The target is a TfoX N-terminal domain-containing protein from the Bacteroidota/Chlorobiota group: MNALNKYNEAGESIEGAVSSNFFGKPCFKYNGKAFLSFFQEQMVFKLTNPEIHKEAMSLTGTKLFDPSGKNRPMKQWVQIPSEYSEKLIYFAEKAKEL

The starting antibody Fv, with its heavy and light chains each numbered sequentially, is: VH: QVQLLESGAELARPGASVKLSCKASGYTFRHDRIQWVRQRPGQGLEWIGAIYRRIGQKRYSQKFKGKATLTADTSSSTASMQLSSLASEDSAVYYCARRHGPIDYWGQGTSVTVSS VL: DIQMTQSPSSLSASLGGKVTITCKANQDLINRVAWYQHKPGKGPRLLIYYADNLMSGISSRFSGSGSGRDYSFSISNLEPEDAATYYCLQQLQYPWTFGGGTKLEIK

A model of the two together, with the target as the first chain:
């Protein structure tokens, strides 16, 4: 399953999530707030809980989301490599809960 | 084993209303979206609407706003669609479906015939 | 609302042959496209989801491809049971939209 399909699967598995757009990019929203997006073949998660954020940042290849590419990362948004399969669904659930 | 069992065929007069039901078994009804689709004789498939059963959120095709009303009863594992102000063009087979990623379960279809 | 233009509307093909059906959307669907087979008297049957994922238990003679706005569906080694109407369905956002359908006849 390719990265885009993994994104679709993860977002659609979240009860109450609604597919939408976030600055021209695909996203999922919960209660009107974006919590999951897709950028450069990777999923991007809004993780406001410090423990979950630290857990995500501990994964090799994970980085803060910097959509401009000008070293201006969005501190609460974590971009995780698509290879982490089952963890992607886990972080989508955690992002939704926050 | 997952099953969606639809209510039986309906014969109605113009102007009447009918209520179609879709009962789920073989899984928890929680966290489900139920889709409603129809096919008129000689026509293609038309999406009518969806209900997010746990939270009651509903979506309708523009064509069916005011025609179809979706409800759900989690305690009986039943989703329902009421069709109001029936006319001959509402004669069709109506399906309910649970559709999500690799999940695809359809009812057997309910025939609705509106005769003058 | 998202428009789905499915082509062709009908198709006639020989046993053992191959057919390809296309759907074009008026916006990027990000692979949220399904392909259905529908026969009279039966409920629709899902063949392909997320543009190219074959459903469990469905023959590998069926395949899907495409991205963005342009999606294709193919049946190889046609068998008599493949006579049906086929539909694409966009599942990017509500309201969901079926393509107009393609009636496949096997001659």
């Amino acid at each position: 399953m390719n990265a885009l399909n993994k994104y679709n699967e993860a977002g659609e598995s979240i009860e109450g999530a609604v597919s939408s757009n976030f600055f021209g990019k695909p996203c999922f929203k919960y209660n009107g707030k974006a919590f999951l997006s897709f950028f450069q073949e990777q999923m991007v998660f809004k993780l406001t809980n410090p423990e979950i954020h630290k857990e995500a940042m501990s994964l090799t290849g994970t980085k803060l989301f910097d959509p401009s590419g000008k070293n201006r990362p969005m501190k609460q948004w974590v971009q995780i490599p698509s290879e982490y399969s089952e963890k992607l669904i886990y972080f989508a659930e955690k992002a939704k809960e926050l | 084993q997952v099953q969606l069992l639809e209510s039986g065929a309906e014969l109605a007069r113009p102007g009447a209303s009918v209520k179609l039901s879709c009962k789920a078994s073989g899984y928890t009804f929680r966290h489900d979206r139920i889709q409603w689709v129809r096919q008129r004789p000689g026509q293609g498939l038309e999406w009518i609407g969806a209900i997010y059963r746990r939270i009651g959120q509903k979506r309708y095709s523009q064509k069916f706003k005011g025609k179809a009303t979706l409800t759900a009863d989690t305690s009986s594992s039943t989703a329902s669609m009421q069709l109001s102000s029936l006319a001959s063009e509402d004669s069709a087979v109506y399906y309910c479906a649970r559709r999500h990623g690799p999940i695809d379960y359809w009812g057997q279809g309910t025939s609705v015939t509106v005769s003058s | 609302d998202i428009q789905m233009t499915q082509s062709p509307s009908s198709l006639s093909a020989s046993l053992g042959g191959k057919v390809t059906i296309t759907c074009k959307a008026n916006q990027d669907l990000i692979n949220r496209v399904a392909w259905y087979q529908h026969k009279p008297g039966k409920g629709p049957r899902l063949l392909i989801y997320y543009a190219d994922n074959l459903m469990s238990g469905i023959s590998s003679r069926f395949s899907g491809s495409g991205s963005g706005r342009d999606y294709s569906f193919s049946i190889s080694n046609l068998e008599p049971e493949d006579a049906a109407t086929y539909y694409c369905l966009q599942q990017l956002q509500y309201p969901w939209t079926f393509g107009g359908g393609t009636k496949l006849e096997i001659k």

All structures and outcomes here are computed predictions, and none has been measured in an experiment.

## Mutant 1

Q: How is predicted binding affected by light R32K, with the starting design as the reference?

A: Negatively, by a wide margin. Light Arg32 rests against target Asn8 and Phe28 and hydrogen-bonds to target Ser19, whereas the lysine mutant cannot be placed reliably on the target. Lysine keeps the positive charge, so charge alone appears insufficient here. Arginine stays.

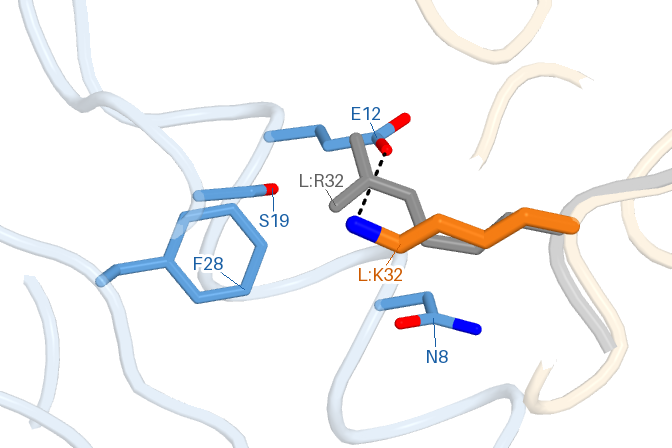
Light R32K is shown with the old side chain in gray, the new one in orange, and target Asn8, Glu12, Ser19 and Phe28 in blue. The close-ups each come from a single predicted structure, whose polar contacts are dashed; the text goes by what most predictions agree on, which may be fewer bonds.

## Mutant 2

Q: The light I30F mutant and the reference are predicted to bind about equally. True or false?

A: False; the mutant is predicted to bind far better and becomes the reference. Both residues touch target Leu4 and Pro26 and hydrogen-bond through their backbone to target Asn8. Nearby, light Leu92 gains a backbone hydrogen bond with target Ser20, and light Tyr94 meets target Val18. The larger aromatic ring may fill the nonpolar patch better and help seat the neighboring loop.

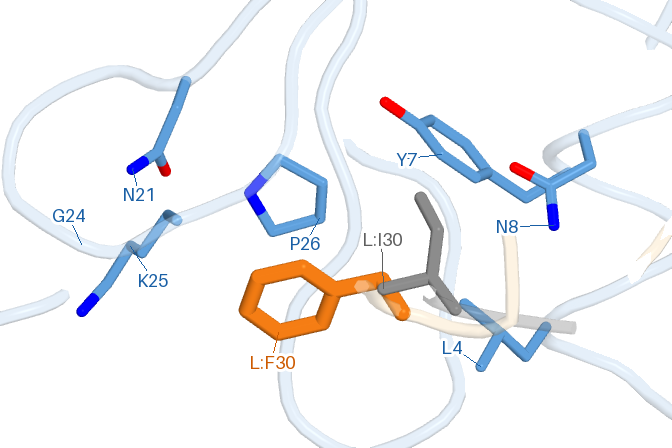
Light I30F is shown with target residues including Leu4, Asn8 and Pro26.

## Mutant 3

Q: True or false: with heavy G101H/light F30R, predicted binding falls short of the reference.

A: True, far short, and both mutations are dropped. Heavy Gly101 only grazes target Glu12, while light Phe30 covers target Leu4 and Pro26. No dependable complex emerges for the mutant. A charge on that nonpolar patch could be costly, as could bulk in place of glycine, but the effects cannot be separated.

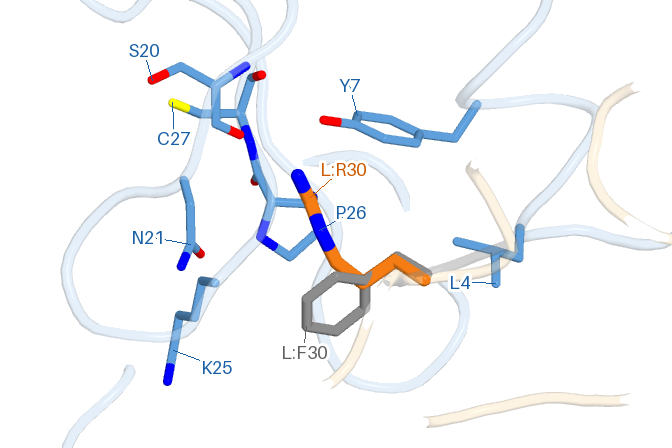
Light F30R is overlaid on the reference pose, near target Leu4, Tyr7 and Pro26.

## Mutant 4

Q: If heavy R53P were adopted, would it be worth keeping for binding?

A: No, predicted binding declines sharply. Heavy Arg53 has no lasting contact with the target, so lost contacts do not explain why the mutant lacks a convincing binding mode. Proline restricts the backbone and may distort CDR-H2, where heavy Tyr52 and Arg54 do reach the target.

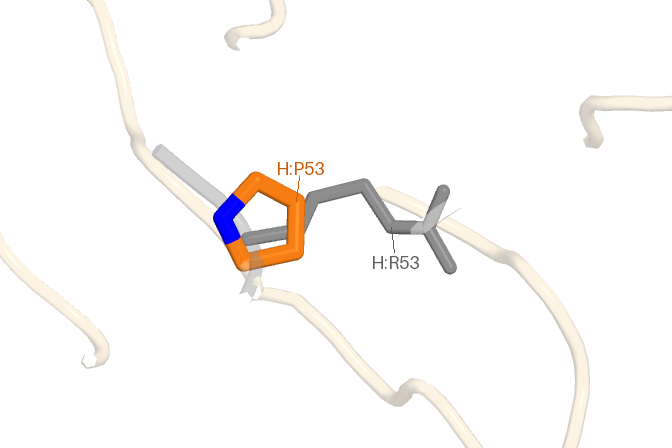
Heavy R53P is overlaid on the reference pose, with no target residue close enough to draw.

## Mutant 5

Q: What does heavy R30F/light Q93L do to predicted binding?

A: It improves it, and both mutations join the reference. Heavy position 30 makes no stable target contact with either side chain. Light Gln93 touches target Ser20, and leucine reaches target Asn21 as well. Light Gln27 gains a hydrogen bond to that asparagine, though light Leu92 loses its bond with target Ser20. The contacts make Leu93 a plausible contributor, but neither mutation is tested alone.

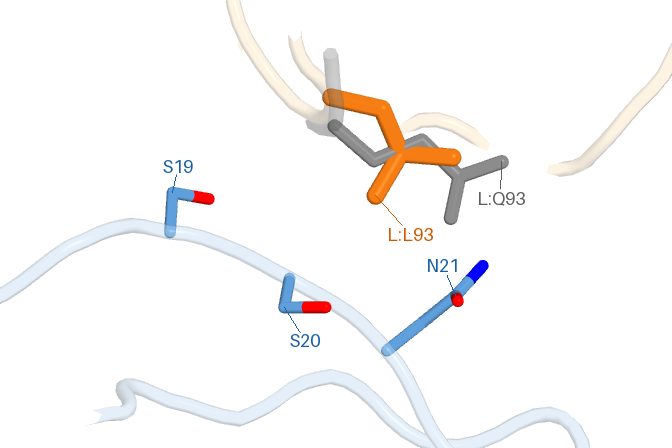
Light Q93L is shown beside target Ser19, Ser20 and Asn21.

## Mutant 6

Q: Claim: light L92H leaves predicted binding about equal to the reference. True or false?

A: False; predicted binding is better, and the mutation is carried forward. Light Leu92 offers only a backbone hydrogen bond to target Ser19. Histidine keeps it, adds hydrogen bonds to target Ser19 and Asn21, and lies against target Ser20 and Pro26. A polar ring seems to suit this largely polar strand. Elsewhere, target Glu12 trades a salt bridge with heavy Arg99 for a hydrogen bond with the backbone of heavy Gly101.

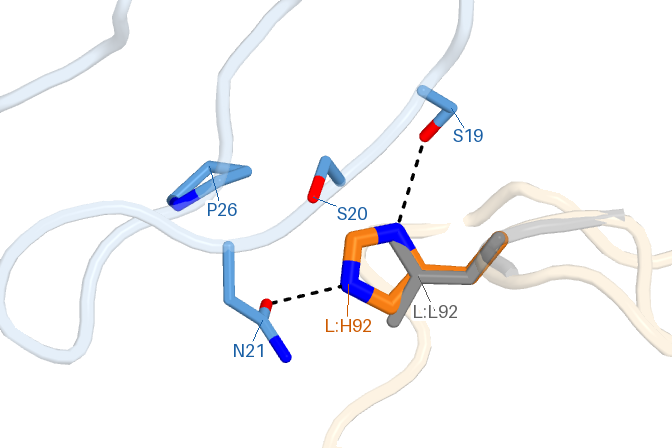
Light L92H is shown with target Ser19, Ser20, Asn21 and Pro26.

## Mutant 7

Q: True or false: with light F30L/Y94S, the antibody is no longer expected to bind as well as the reference.

A: True, the predicted loss is large, and the pair is discarded. Light Leu30 keeps the same target partners as phenylalanine, but light Ser94 gives up tyrosine's contact with target Val18. Light Asn31 also loses its hydrogen bond to target Asn5. Both side chains shrink, so either could leave nonpolar surface less well covered.

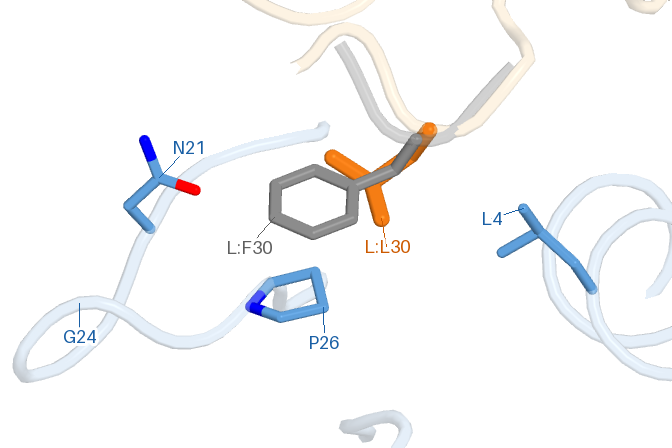
Light F30L is shown with target Leu4, Asn21, Gly24 and Pro26.

## Mutant 8

Q: Would light Q91S be worth keeping for the sake of binding?

A: Not especially; predicted binding barely changes, and the reference stands. Glutamine and serine both merely brush target Ser19, which suggests that shortening this side chain costs the interface little.

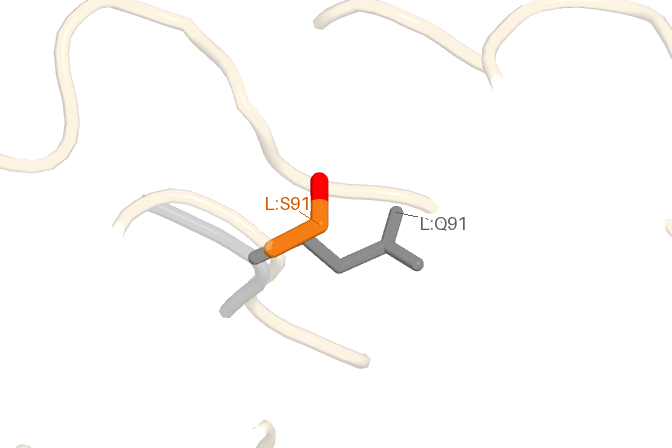
Light Q91S is shown with no target residue within drawing range.

## Mutant 9

Q: How does predicted binding respond to heavy R33G/light Y94G?

A: It falls steeply, so neither mutation is kept. Heavy Arg33 hydrogen-bonds to the backbone of target Gly16 and Ala17, and light Tyr94 leans on target Val18. The mutant has no trustworthy modelled pose. Glycine removes both side chains and may loosen both loops, leaving each mutation's share unknown.

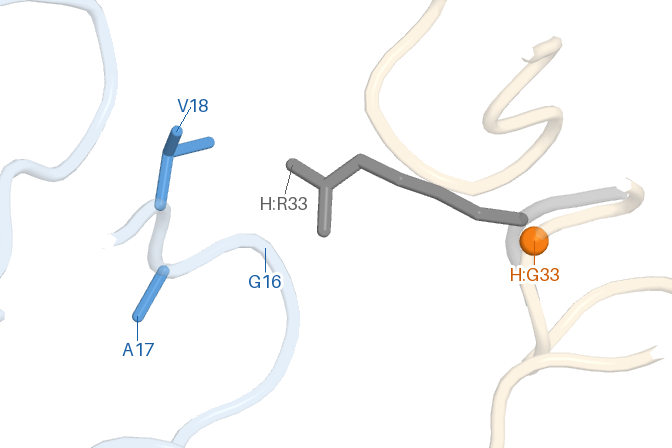
Heavy R33G is overlaid on the reference pose beside target Gly16, Ala17 and Val18.

## Mutant 10

Q: Claim: the heavy H31F mutant roughly matches the reference in predicted binding. True or false?

A: True, and the reference is unchanged. Heavy His31 touches and hydrogen-bonds to target Glu15, while phenylalanine makes no persistent contact. Heavy Arg33 meanwhile exchanges its bond to the backbone of target Ala17 for bonds to the backbone of target Glu12 and Ile14, which may offset the loss.

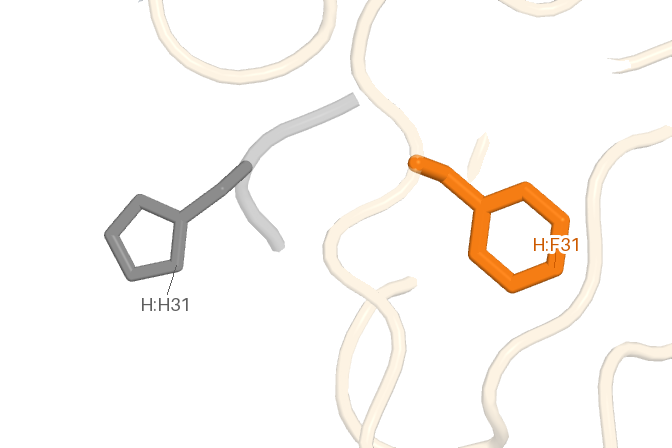
Heavy H31F is shown with the reference overlaid on the mutant's pose and no target residue near enough to draw.

## Mutant 11

Q: True or false: light R32M weakens predicted binding.

A: False; the mutant is predicted to bind about as well, though it is not adopted. Light Arg32 now contacts target Asn8, Glu12 and Ser19, with a salt bridge to the glutamate and a hydrogen bond to the serine. Methionine retains only the packing against target Asn8 and Glu12, so charge appears dispensable. Lysine's poor result, in an earlier background, might reflect the cost of burying its compact charge.

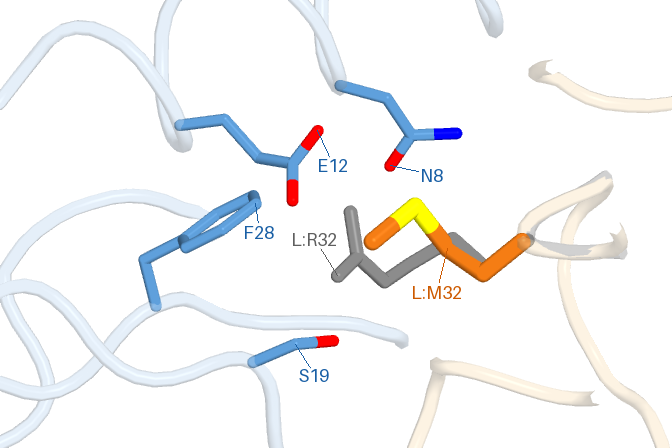
Light R32M is shown with target Asn8, Glu12, Ser19 and Phe28.

## Mutant 12

Q: If heavy H31K/light Y50R were adopted, would binding benefit?

A: No, predicted binding declines, and the pair is left out. Heavy Lys31 still touches target Glu15 but lacks histidine's hydrogen bond. Light Tyr50 spreads over target Asn5, Asn8, Glu9 and Glu12. Arginine bonds to target Asn5 and forms a salt bridge with Glu12, but loses the packing on Asn5 and the bond to Asn8's backbone. It may fit this helix less well than a ring, although the mutations are not separated.

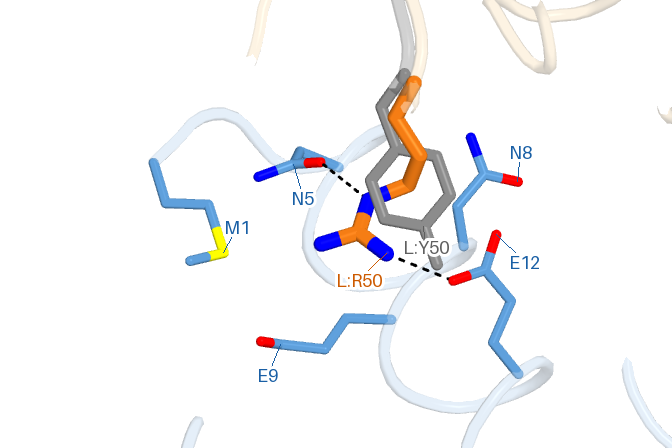
Light Y50R is shown with target Met1, Asn5, Asn8, Glu9 and Glu12.

## Mutant 13

Q: How is predicted binding affected by heavy I34T/light F30I?

A: Very negatively, so the reference holds. Heavy position 34 has no regular target contact before or after. Light Ile30 meets the same target residues as phenylalanine, while hydrogen bonds shift elsewhere and the one from light Asn31 to target Asn5 disappears. Undoing the favorable I30F mutation probably hurts, though the threonine may contribute too.

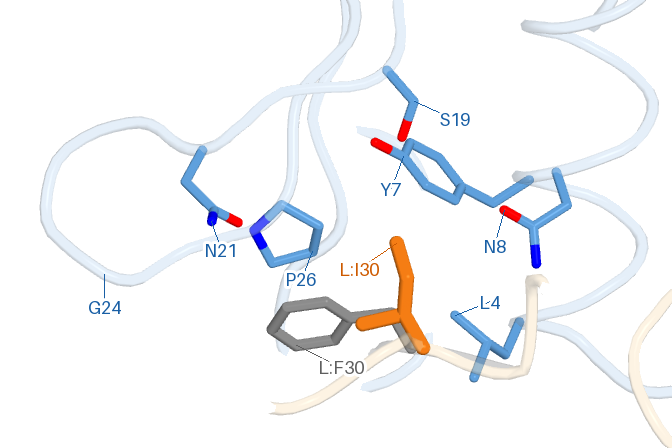
Light F30I is shown with target residues including Leu4, Asn8 and Pro26.

## Mutant 14

Q: The light Y50Q mutant is expected to bind about as well as the reference. True or false?

A: False; predicted binding is far worse, and tyrosine stays. Light Tyr50 lies along the target helix and hydrogen-bonds with its Asn5, Asn8 and Glu12. With glutamine, the antibody's placement becomes uncertain. Together with the arginine mutant, this suggests that a flexible polar side chain is a poor substitute for the broad ring.

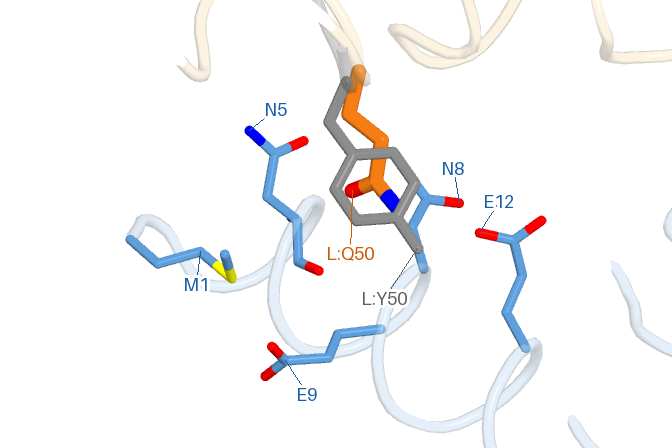
Light Y50Q is overlaid on the reference pose near target Asn5, Asn8, Glu9 and Glu12.

## Mutant 15

Q: True or false: with light H92N, predicted binding drops below that of the reference.

A: True, so histidine is retained. Asparagine keeps the backbone hydrogen bond to target Ser19 and the bond to target Asn21. It loses histidine's side-chain bond to that serine and its packing against target Ser20 and Pro26. The ring's advantage thus seems to lie in combining polar bonds with surface contact.

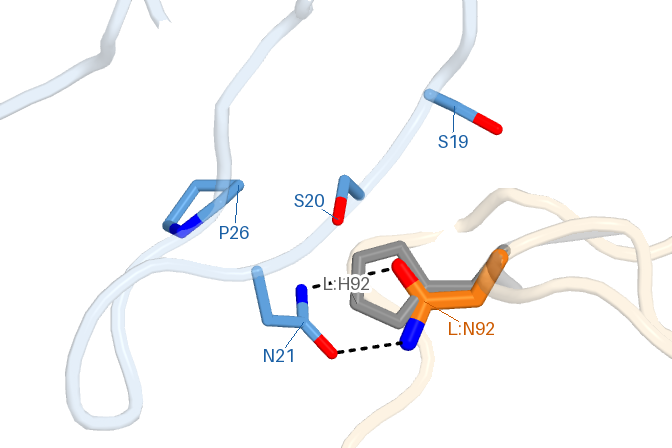
Light H92N is shown with target Ser19, Ser20, Asn21 and Pro26.

## Mutant 16

Q: Is heavy R33T worth adopting for binding purposes?

A: No, predicted binding is much weaker. Heavy Arg33 reaches the backbone of target Gly16 and Ala17, whereas threonine has no consistent target contact. The antibody shifts, and light Tyr50 loses part of its hold on target Asn5 and Asn8. Arginine's length and hydrogen-bond donors probably help fix the antibody's orientation, which also fits the earlier glycine mutant.

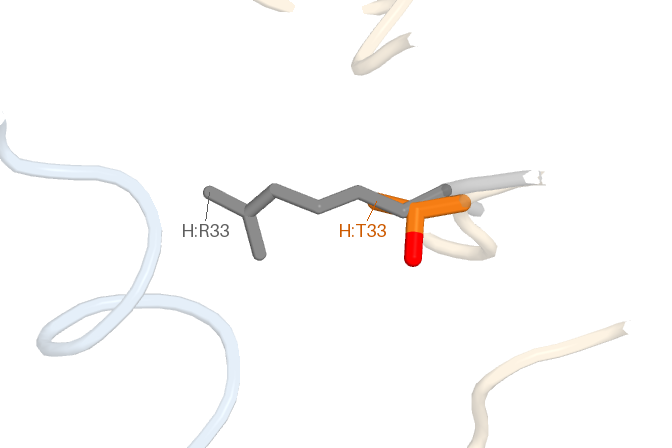
Heavy R33T is shown with the reference overlaid on the mutant's pose and no target residue in drawing range.

## Mutant 17

Q: What effect does light D52Y have on predicted binding?

A: A strongly negative one, and aspartate stays. Light Asp52 hydrogen-bonds to target Asn5, while the tyrosine mutant yields no reliable complex. The bulky ring may both remove that bond and crowd the start of the target helix.

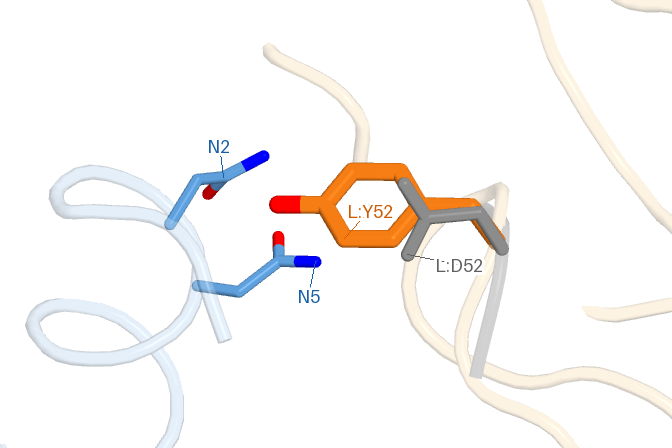
Light D52Y is overlaid on the reference pose beside target Asn2 and Asn5.

## What the target wants

The best design overall carries heavy R30F and light I30F/L92H/Q93L, and is predicted to bind far better than the start, with a confidently modelled interface: VH: QVQLLESGAELARPGASVKLSCKASGYTFFHDRIQWVRQRPGQGLEWIGAIYRRIGQKRYSQKFKGKATLTADTSSSTASMQLSSLASEDSAVYYCARRHGPIDYWGQGTSVTVSS VL: DIQMTQSPSSLSASLGGKVTITCKANQDLFNRVAWYQHKPGKGPRLLIYYADNLMSGISSRFSGSGSGRDYSFSISNLEPEDAATYYCLQQHLYPWTFGGGTKLEIK

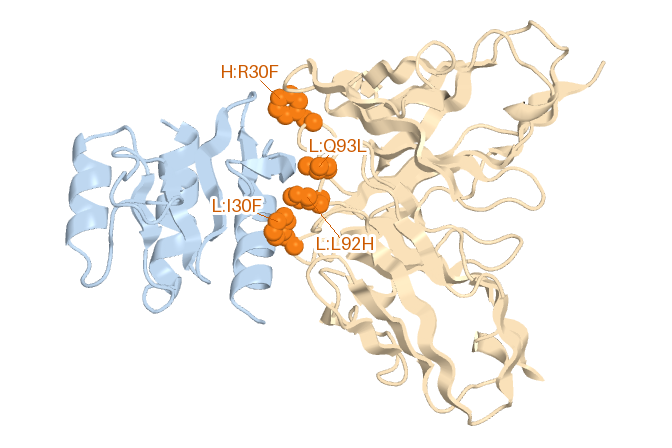
The final complex is shown with the target in pale blue, the antibody in pale orange, and side chains that differ from the start as orange spheres.

On the light chain, the predictions favor rings matched to the local surface: nonpolar Phe30 over target Leu4 and Pro26, Tyr50 along the target helix from Asn5 to Glu12, and hydrogen-bonding His92 against target Ser19 to Asn21. They also favor small, polar light Asp52 beside target Asn5, and accept arginine or methionine at light position 32. Light Leu93, light Tyr94 and heavy Phe30 have support only from paired mutations.

On the heavy chain, they favor the long reach of Arg33 to the backbone of target Gly16 and Ala17. Heavy Tyr52 and Arg54 engage target Glu15 but are never varied. Heavy position 31, like light position 91, tolerates the single mutation tried there.

The predictions disfavor shortening heavy Arg33, replacing the rings at light positions 30, 50 and 92, and introducing lysine at light 32, tyrosine at light 52 or proline at heavy 53.